# Fitting a helical minibinder to a MazF family transcriptional regulator

The chemical problem at this site on a MazF family transcriptional regulator is that greasy and charged surfaces sit side by side. A helix and nearby strands expose leucine, isoleucine and valine, bordered by lysines, acidic residues and polar loops. A binder has to cover the hydrophobic part while leaving the charges with either water or a partner.

Target sequence: MRKLRKGDVVLFPFPYTDLSNSKLRPCLVISNEMSEDILLSQITSKKVSGDLFSVHLNESDTEQGSLEIESYVRINMLFTANKNLVKKIICKVKKHKYKEIIEKLVKLVS

Starting binder: GEAVIRKYLRQFQAAKKRLAGGNKAIQGFFDDAIDEFKDTTARNPNATDEEIKDIFLDIFAELIKKVMKAKAQ

In silico complex, binder last:
């Protein structure tokens, strides 16, 4: 797997409360500069009504692969994780969409 | 231009007030990010407002990673 960069869409394992199962979920790499840790934002296929913290991803917003279904970046669902836990790079969001996502994050915390 | 730089400096300070509280390490992360933004824009005096925005967003995303890590156990 190539070096992770900001804007990558990755599969990250999430354990269920039932430890017999885990689910790979898409996440956006928000930042990973100079660290073993990365900042991730969850991606979901389900639109949350009235959610001001979601950014819609169209097929045209990604490159070097695609998310196969309509998706939303949840900028209020941030977490840090060790980059070694990432299973796969699916695609990368285009620069203009990455900037839009970070702009919403700035507005959330400013 | 200089007006856009001042706008982003105000956004750094607003986020610092909201997120750092009395935590000196987090205050330091914000101060370092502000210094980096000032230094980078000074080294690029011909940067357009869009390029200044790009510089700001890149520094801010790394800043938030540091803040989130410091708040995690």
């Amino acid at each position: 797997m190539r070096k992770l960069r900001k804007g990558d869409v990755v599969l990250f394992p999430f354990p269920y409360t039932d430890l017999s199962n885990s689910k790979l979920r898409p996440c956006l790499v928000i930042s990973n500069e100079m660290s073993e840790d990365i900042l991730l934002s969850q991606i979901t296929s389900k639109k949350v009504s009235g959610d001001l913290f979601s950014v819609h991803l169209n097929e045209s917003d990604t490159e070097q692969g695609s998310l196969e279904i309509e998706s939303y970046v949840r900028i209020n669902m941030l977490f840090t994780a060790n980059k070694n836990l990432v299973k796969k790079i699916i695609c990368k969001v285009k620069k203009h969409k990455y900037k839009e996502i970070i702009e919403k994050l700035v507005k959330l915390v400013s | 231009g200089e007006a856009v730089i001042r706008k982003y400096l105000r956004q750094f300070q607003a986020a610092k007030k909201r997120l750092a509280g009395g935590n000196k390490a987090i205050q330091g992360f914000f101060d370092d990010a502000i210094d980096e933004f000032k230094d980078t824009t000074a080294r690029n005096p011909n940067a357009t407002d869009e390029e200044i925005k790009d510089i700001f967003l890149d520094i801010f995303a790394e800043l938030i990673k540091k803040v989130m890590k410091a708040k995690a156990q």

The binder has 73 residues. Its helix 3 runs along the site, while helix 1 meets the end of the target's helix around V109 and S110. All structures and binding effects here are computed predictions, and none is measured. Each variant is built on the running best and compared with it.

## Q11T

The Q11T variant is predicted to engage the target more strongly than the starting design does. In helix 1, both glutamine and threonine only graze target V106 and S110, while binder A15 shifts from target V109 to S110. These contacts don't really explain the gain. Q11T carries forward.

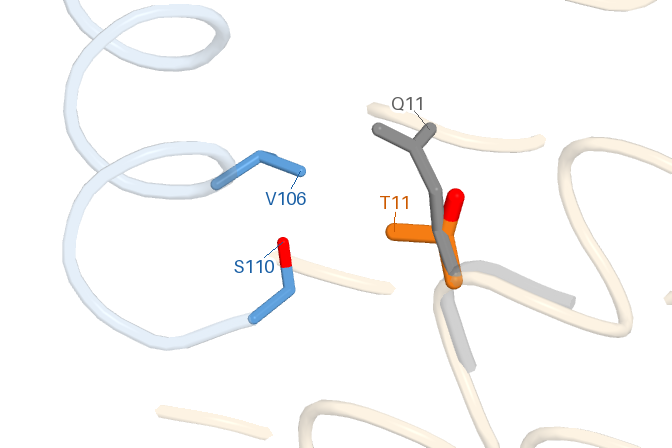
Q11T beside target V106 and S110, with the old side chain in gray, the new one in orange and target residues in blue. Only one of the repeated predictions is pictured each time, with dashes for its possible hydrogen bonds; the text goes by what most predictions agree on, which may be fewer bonds.

## E62L

Summary for E62L: a predicted setback. Binder E62, in helix 3, hydrogen bonds to the backbone of target N32 but sits near the like charge of target E33. Leucine removes both features, and the binder can no longer be placed reliably. This polar loop may be a poor home for a purely hydrocarbon side chain.

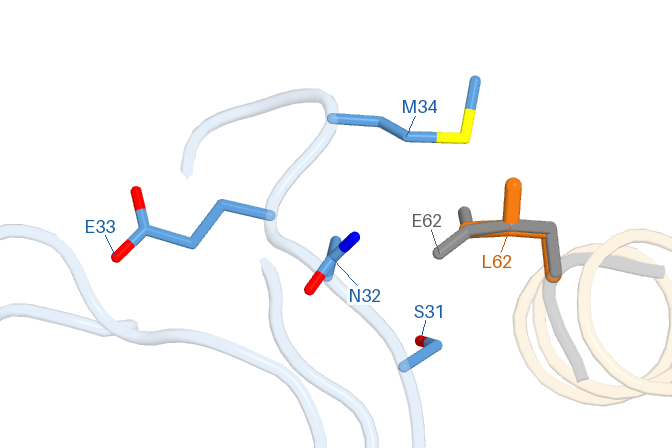
E62L beside target S31, N32, E33 and M34.

## L19Y + E62S

For L19Y + E62S, predicted binding deteriorates sharply. Binder L19, in helix 1, rests against target V109, and tyrosine may be too bulky there. Serine at binder position 62 may be too short to keep the bond to target N32. With no dependable model of the complex, either mutation could be responsible.

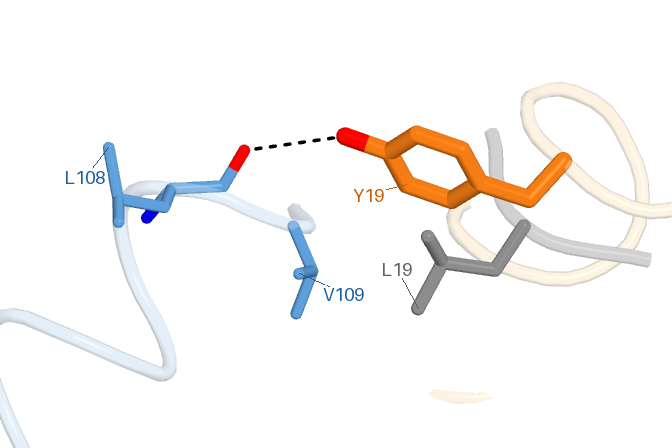
L19Y with target L108 and V109.

## A15F + R18V

The A15F + R18V variant is expected to engage the target far less strongly than the running best. In helix 1, A15 touches target S110 and R18 lies against target V109. The pair adds a large ring and trades a long, charged side chain for a short, branched one. That plausibly spoils the fit, though the new contacts are uncertain.

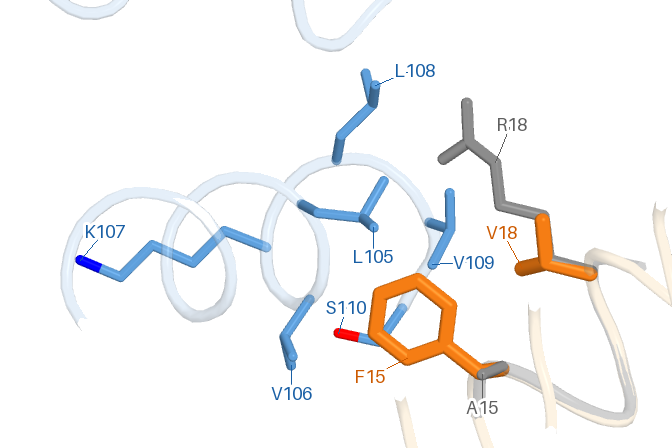
A15F + R18V laid onto the earlier design's pose, with target residues L105 through S110.

## R18K + D58S

Summary for R18K + D58S: a large predicted setback. Lysine keeps the charge of binder R18 near target V109 but lacks its broad guanidinium group. In helix 3, serine cannot replace the salt bridge from D58 to target K6. No convincing bound arrangement emerges, and the two losses can't be separated.

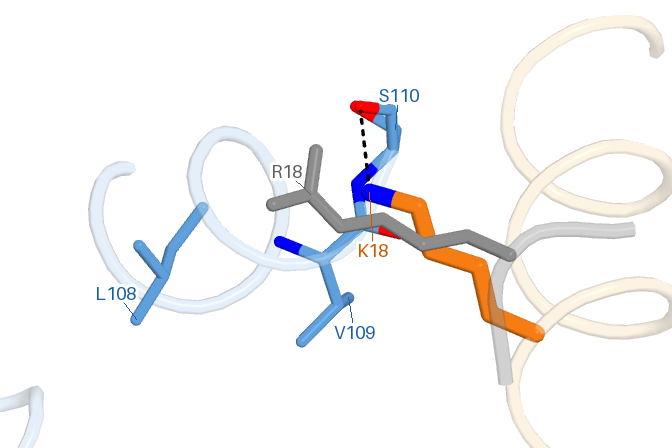
R18K near target L108, V109 and S110.

## M68N

For M68N, modelled binding deteriorates greatly. Binder M68, late in helix 3, covers L39 and L78 on the target's strands. Asparagine is shorter and polar, and the binder's position becomes uncertain with it. The likely reason is that these leucines need a hydrophobic partner, since their side chains offer an amide no hydrogen bonds.

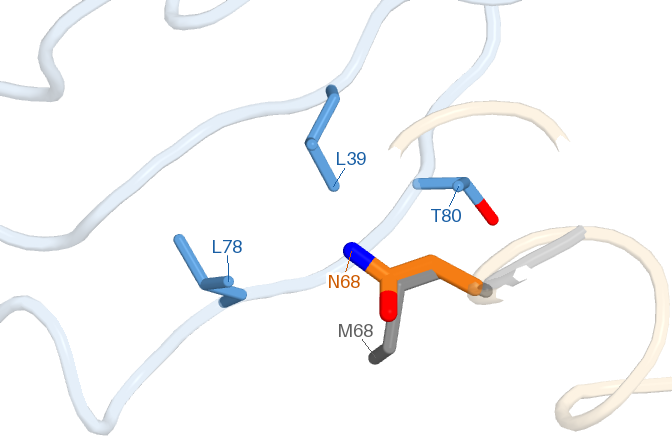
M68N superimposed on the earlier design's pose, with target L39, L78 and T80.

## L19M

The L19M variant is predicted to engage the target about as strongly as the running best. Methionine rests on target V109 just as leucine does, which suggests that a similarly sized hydrophobe will serve. Binder R18 and E62 gain hydrogen bonds to the backbones of target S110 and E33, respectively, with no net benefit. The binder keeps L19.

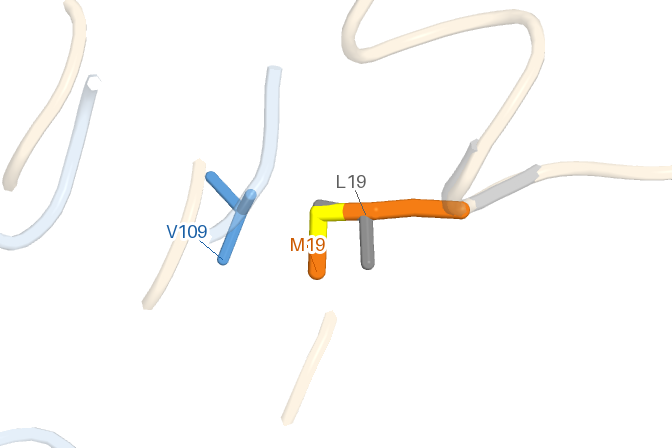
L19M next to target V109.

## R18A

Summary for R18A: a major setback in predicted binding. Alanine has little of the reach that lets binder R18 lie against target V109, and the complex is left poorly defined. This single mutation shows that the arginine matters in its own right. Its hydrogen bonds to the target's terminal backbone, seen in the starting design and with L19M, may be part of the reason.

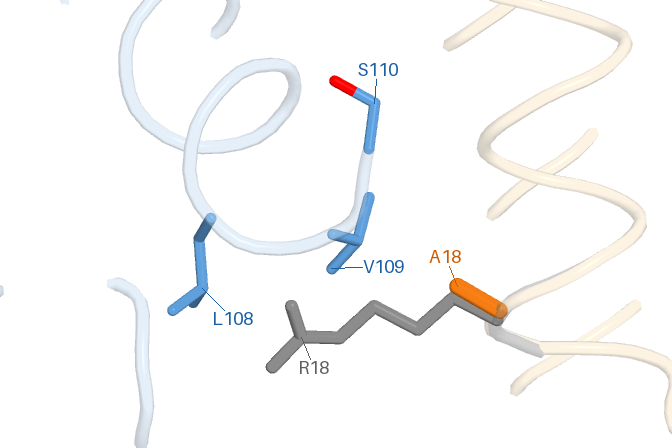
R18A overlaid on the earlier design's pose, with target L108, V109 and S110.

## D58E

For D58E, computed binding deteriorates. Aspartate and glutamate both form the salt bridge to target K6, so the contacts alone don't account for the drop. Glutamate's extra methylene may make the geometry less comfortable, or the side chain more costly to hold still.

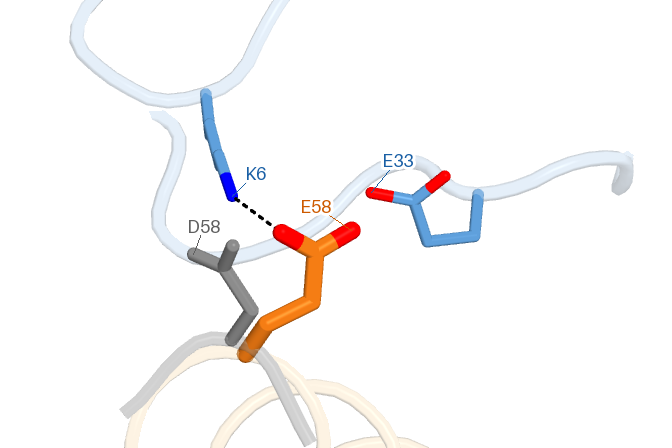
D58E with target K6 and E33.

## F60W + K69M

The F60W + K69M variant is expected to engage the target much less strongly than the running best. In helix 3, F60 sits on target V106 and V109, while K69 forms a salt bridge with target D37. Tryptophan may crowd the valines, and methionine gives up the charge pair. The variant has no trustworthy placement, and neither mutation is tested alone.

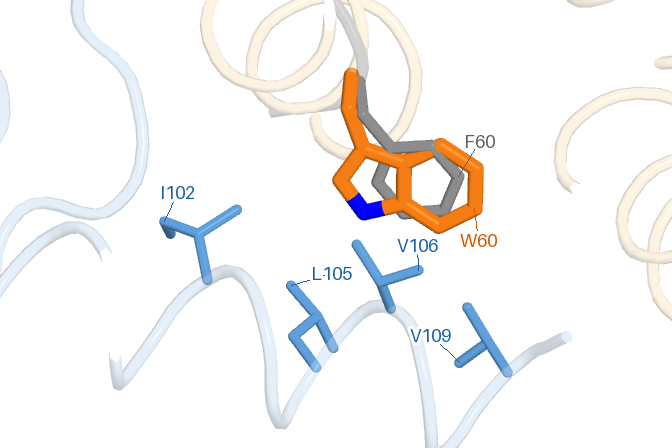
F60W laid onto the earlier design's pose, with target I102, L105, V106 and V109.

## L57M

Summary for L57M: a large predicted setback. Binder L57, in helix 3, nestles among K99, I102 and E103 on the target helix. Methionine is also hydrophobic, yet it yields no clear binding mode. The inference is that this spot depends on leucine's branched shape, which a flexible, linear chain doesn't reproduce.

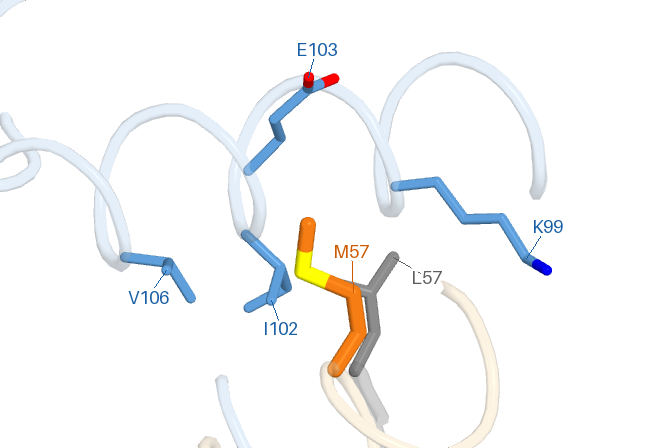
L57M among target K99, I102, E103 and V106.

## I64L

For I64L, predicted binding improves. In the running best, I64 on helix 3 contacts target L39, whereas leucine reaches both L39 and L105. Binder E62 also gains a hydrogen bond to the backbone of target E33. Moving the branch one carbon outward probably helps the side chain span the target's strand and helix without adding volume. I64L joins Q11T in the running best.

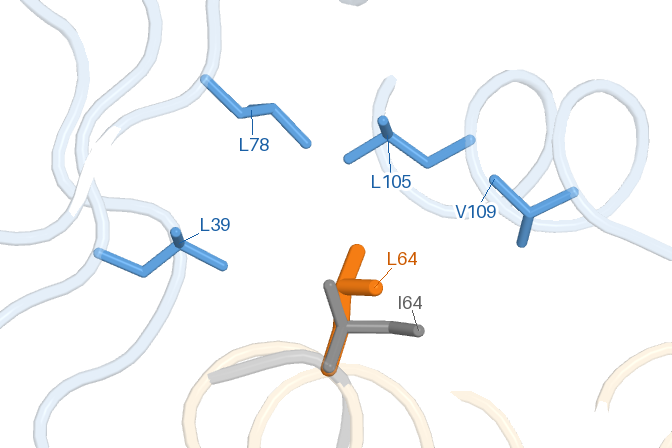
I64L with target L39, L78, L105 and V109.

## D58R

The D58R variant is predicted to engage the target far less strongly than the running best. It replaces the acidic partner of target K6 with another positive charge, and the binder finds no well-defined position. Repulsion is a likely contributor. Together with D58E, this suggests that both charge and length count here.

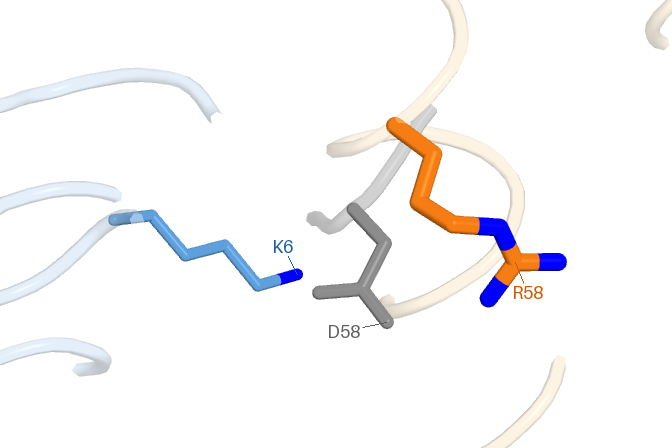
D58R beside target K6.

## K53H + K65F

Summary for K53H + K65F: a neutral change in predicted binding. Early in helix 3, histidine turns the salt bridge with target E103 into a hydrogen bond. Binder F65 keeps lysine's contacts with target S31, I38 and L39, and trades hydrogen bonds to target S35 and D37 for packing against M34, D37 and T80.

Elsewhere, binder K66 picks up target M34, binder L64 loses target L39, and binder E62 loses both its bond and its charge conflict with target E33. Gains and losses seem to cancel, and neither mutation is kept.

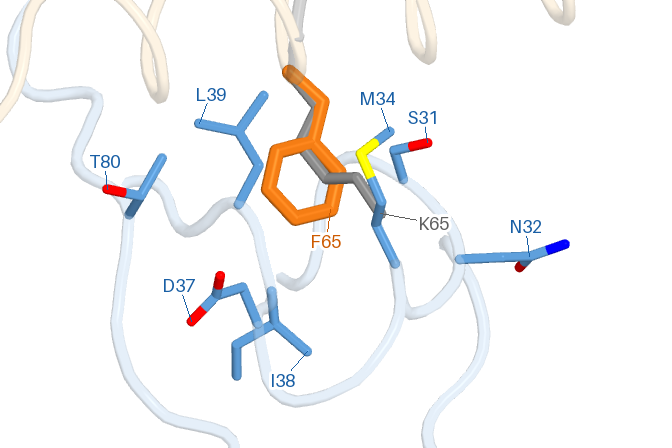
K65F with target S31, M34, D37, I38, L39 and T80.

## E62H + K65A

For E62H + K65A, predicted binding improves greatly. Histidine gives up glutamate's contacts with target E33, including the charge conflict, and leans on target M34. Alanine drops lysine's hydrogen bonds and sits against target M34 and L39. Binder K66 and K69 also meet M34, and K69 adds target T80.

A small residue at binder position 65 may let helix 3 settle around the target's methionine, though relief of repulsion at position 62 could matter as much. Both mutations carry forward and share the credit.

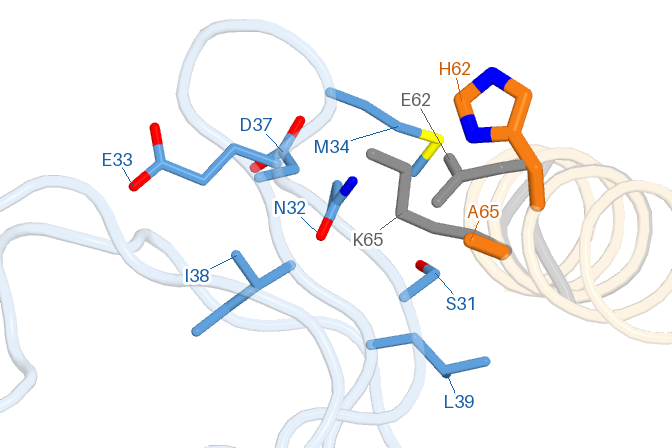
E62H + K65A with target S31 through M34 and D37 through L39.

## A15I + H62D

The A15I + H62D variant is expected to engage the target more strongly than the running best. Isoleucine extends helix 1's contact from target S110 to V109 as well. Aspartate exchanges histidine's contact with target M34 for a salt bridge to target K6 and a hydrogen bond to the backbone of target N32. Unlike the longer glutamate, it shows no close approach to the charge of target E33.

Binder D54, D58 and F60 add contacts with target K99, K6 and I102, respectively. In helix 1, A14 loses target S110, R18 its bond to target L108, and L19 target V109. Both mutations are kept, with their separate contributions unknown.

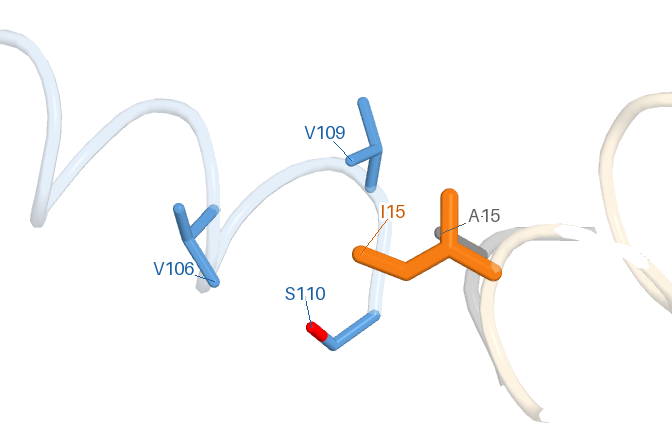
A15I near target V106, V109 and S110.

## A61I + A65E

Summary for A61I + A65E: a severe predicted setback. In helix 3, A61 touches target I102, and isoleucine adds target I30 and S31. Glutamate at binder position 65 hydrogen bonds to target S31 but abandons M34 and L39. Binder D54 and L57 lose their packing against target K99, and binder D58 its backbone bond to target K6.

New hydrogen bonds from binder R18 and K69 to target L108 and S35 don't compensate. The added bulk of either mutation may lever helix 3 out of its seat.

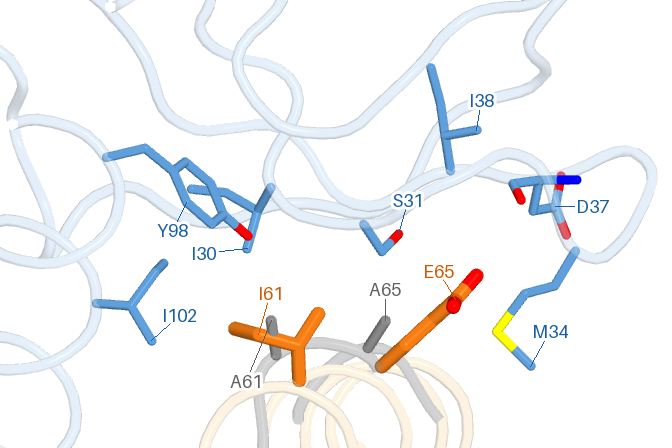
A61I + A65E with target I30, S31, M34 and I102.

## A61F

For A61F, modelled binding deteriorates sharply. Where alanine touches target I102, phenylalanine ends up against target L11, L24, R25, P26 and I69, with the binder docked differently. The ring probably cannot fit in the original interface, so its new contacts reflect displacement. The binder keeps A61.

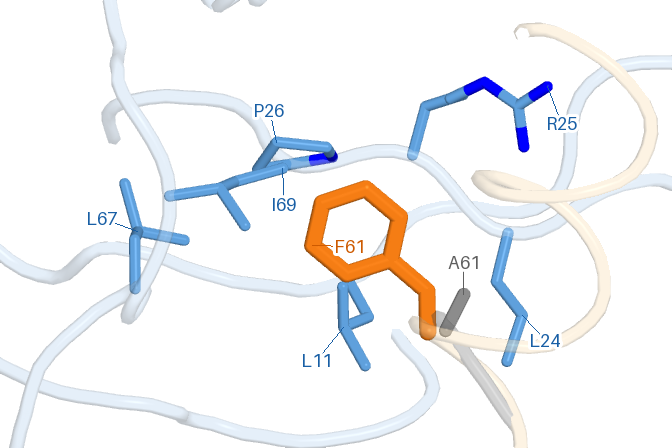
A61F with the old binder laid onto the new pose, showing target L11, L24, R25, P26, L67 and I69.

## The final design and what this target wants

The best design overall is Q11T + A15I + E62D + I64L + K65A. It is predicted to bind far better than the start, and its interface is modelled with confidence.

Final binder: GEAVIRKYLRTFQAIKKRLAGGNKAIQGFFDDAIDEFKDTTARNPNATDEEIKDIFLDIFADLLAKVMKAKAQ

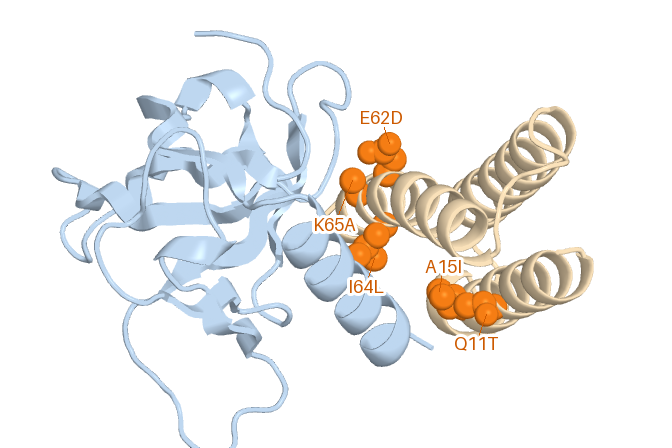
The whole final complex, with the target in pale blue, the binder in pale orange and side chains that differ from the start as orange spheres.

The predictions favor a closely fitted hydrophobic stripe on binder helix 3: L57 and F60 on the target helix, L64 between target L39 and L105, and M68 over target L39 and L78. Alanine is preferred at binder positions 61 and 65, although the evidence at 65 comes from paired mutations, and the pair with phenylalanine is tolerated.

Around that stripe, they favor aspartates at binder positions 58 and 62, both facing target K6. Binder K53, D54 and K69 complete the rim by pairing with target E103, K99 and D37. On helix 1, the favored set is arginine at 18 for the target's terminal backbone, isoleucine at 15 against target V109, and threonine at 11 for reasons that remain unclear.

On the binder, the predictions argue against a large ring at 61, a short polar residue at 68, leucine at 62, a longer or positive side chain at 58, and trimming R18. Even conservative swaps need checking, since L57M and I64L both keep a hydrophobe of similar size yet move predicted binding in opposite directions.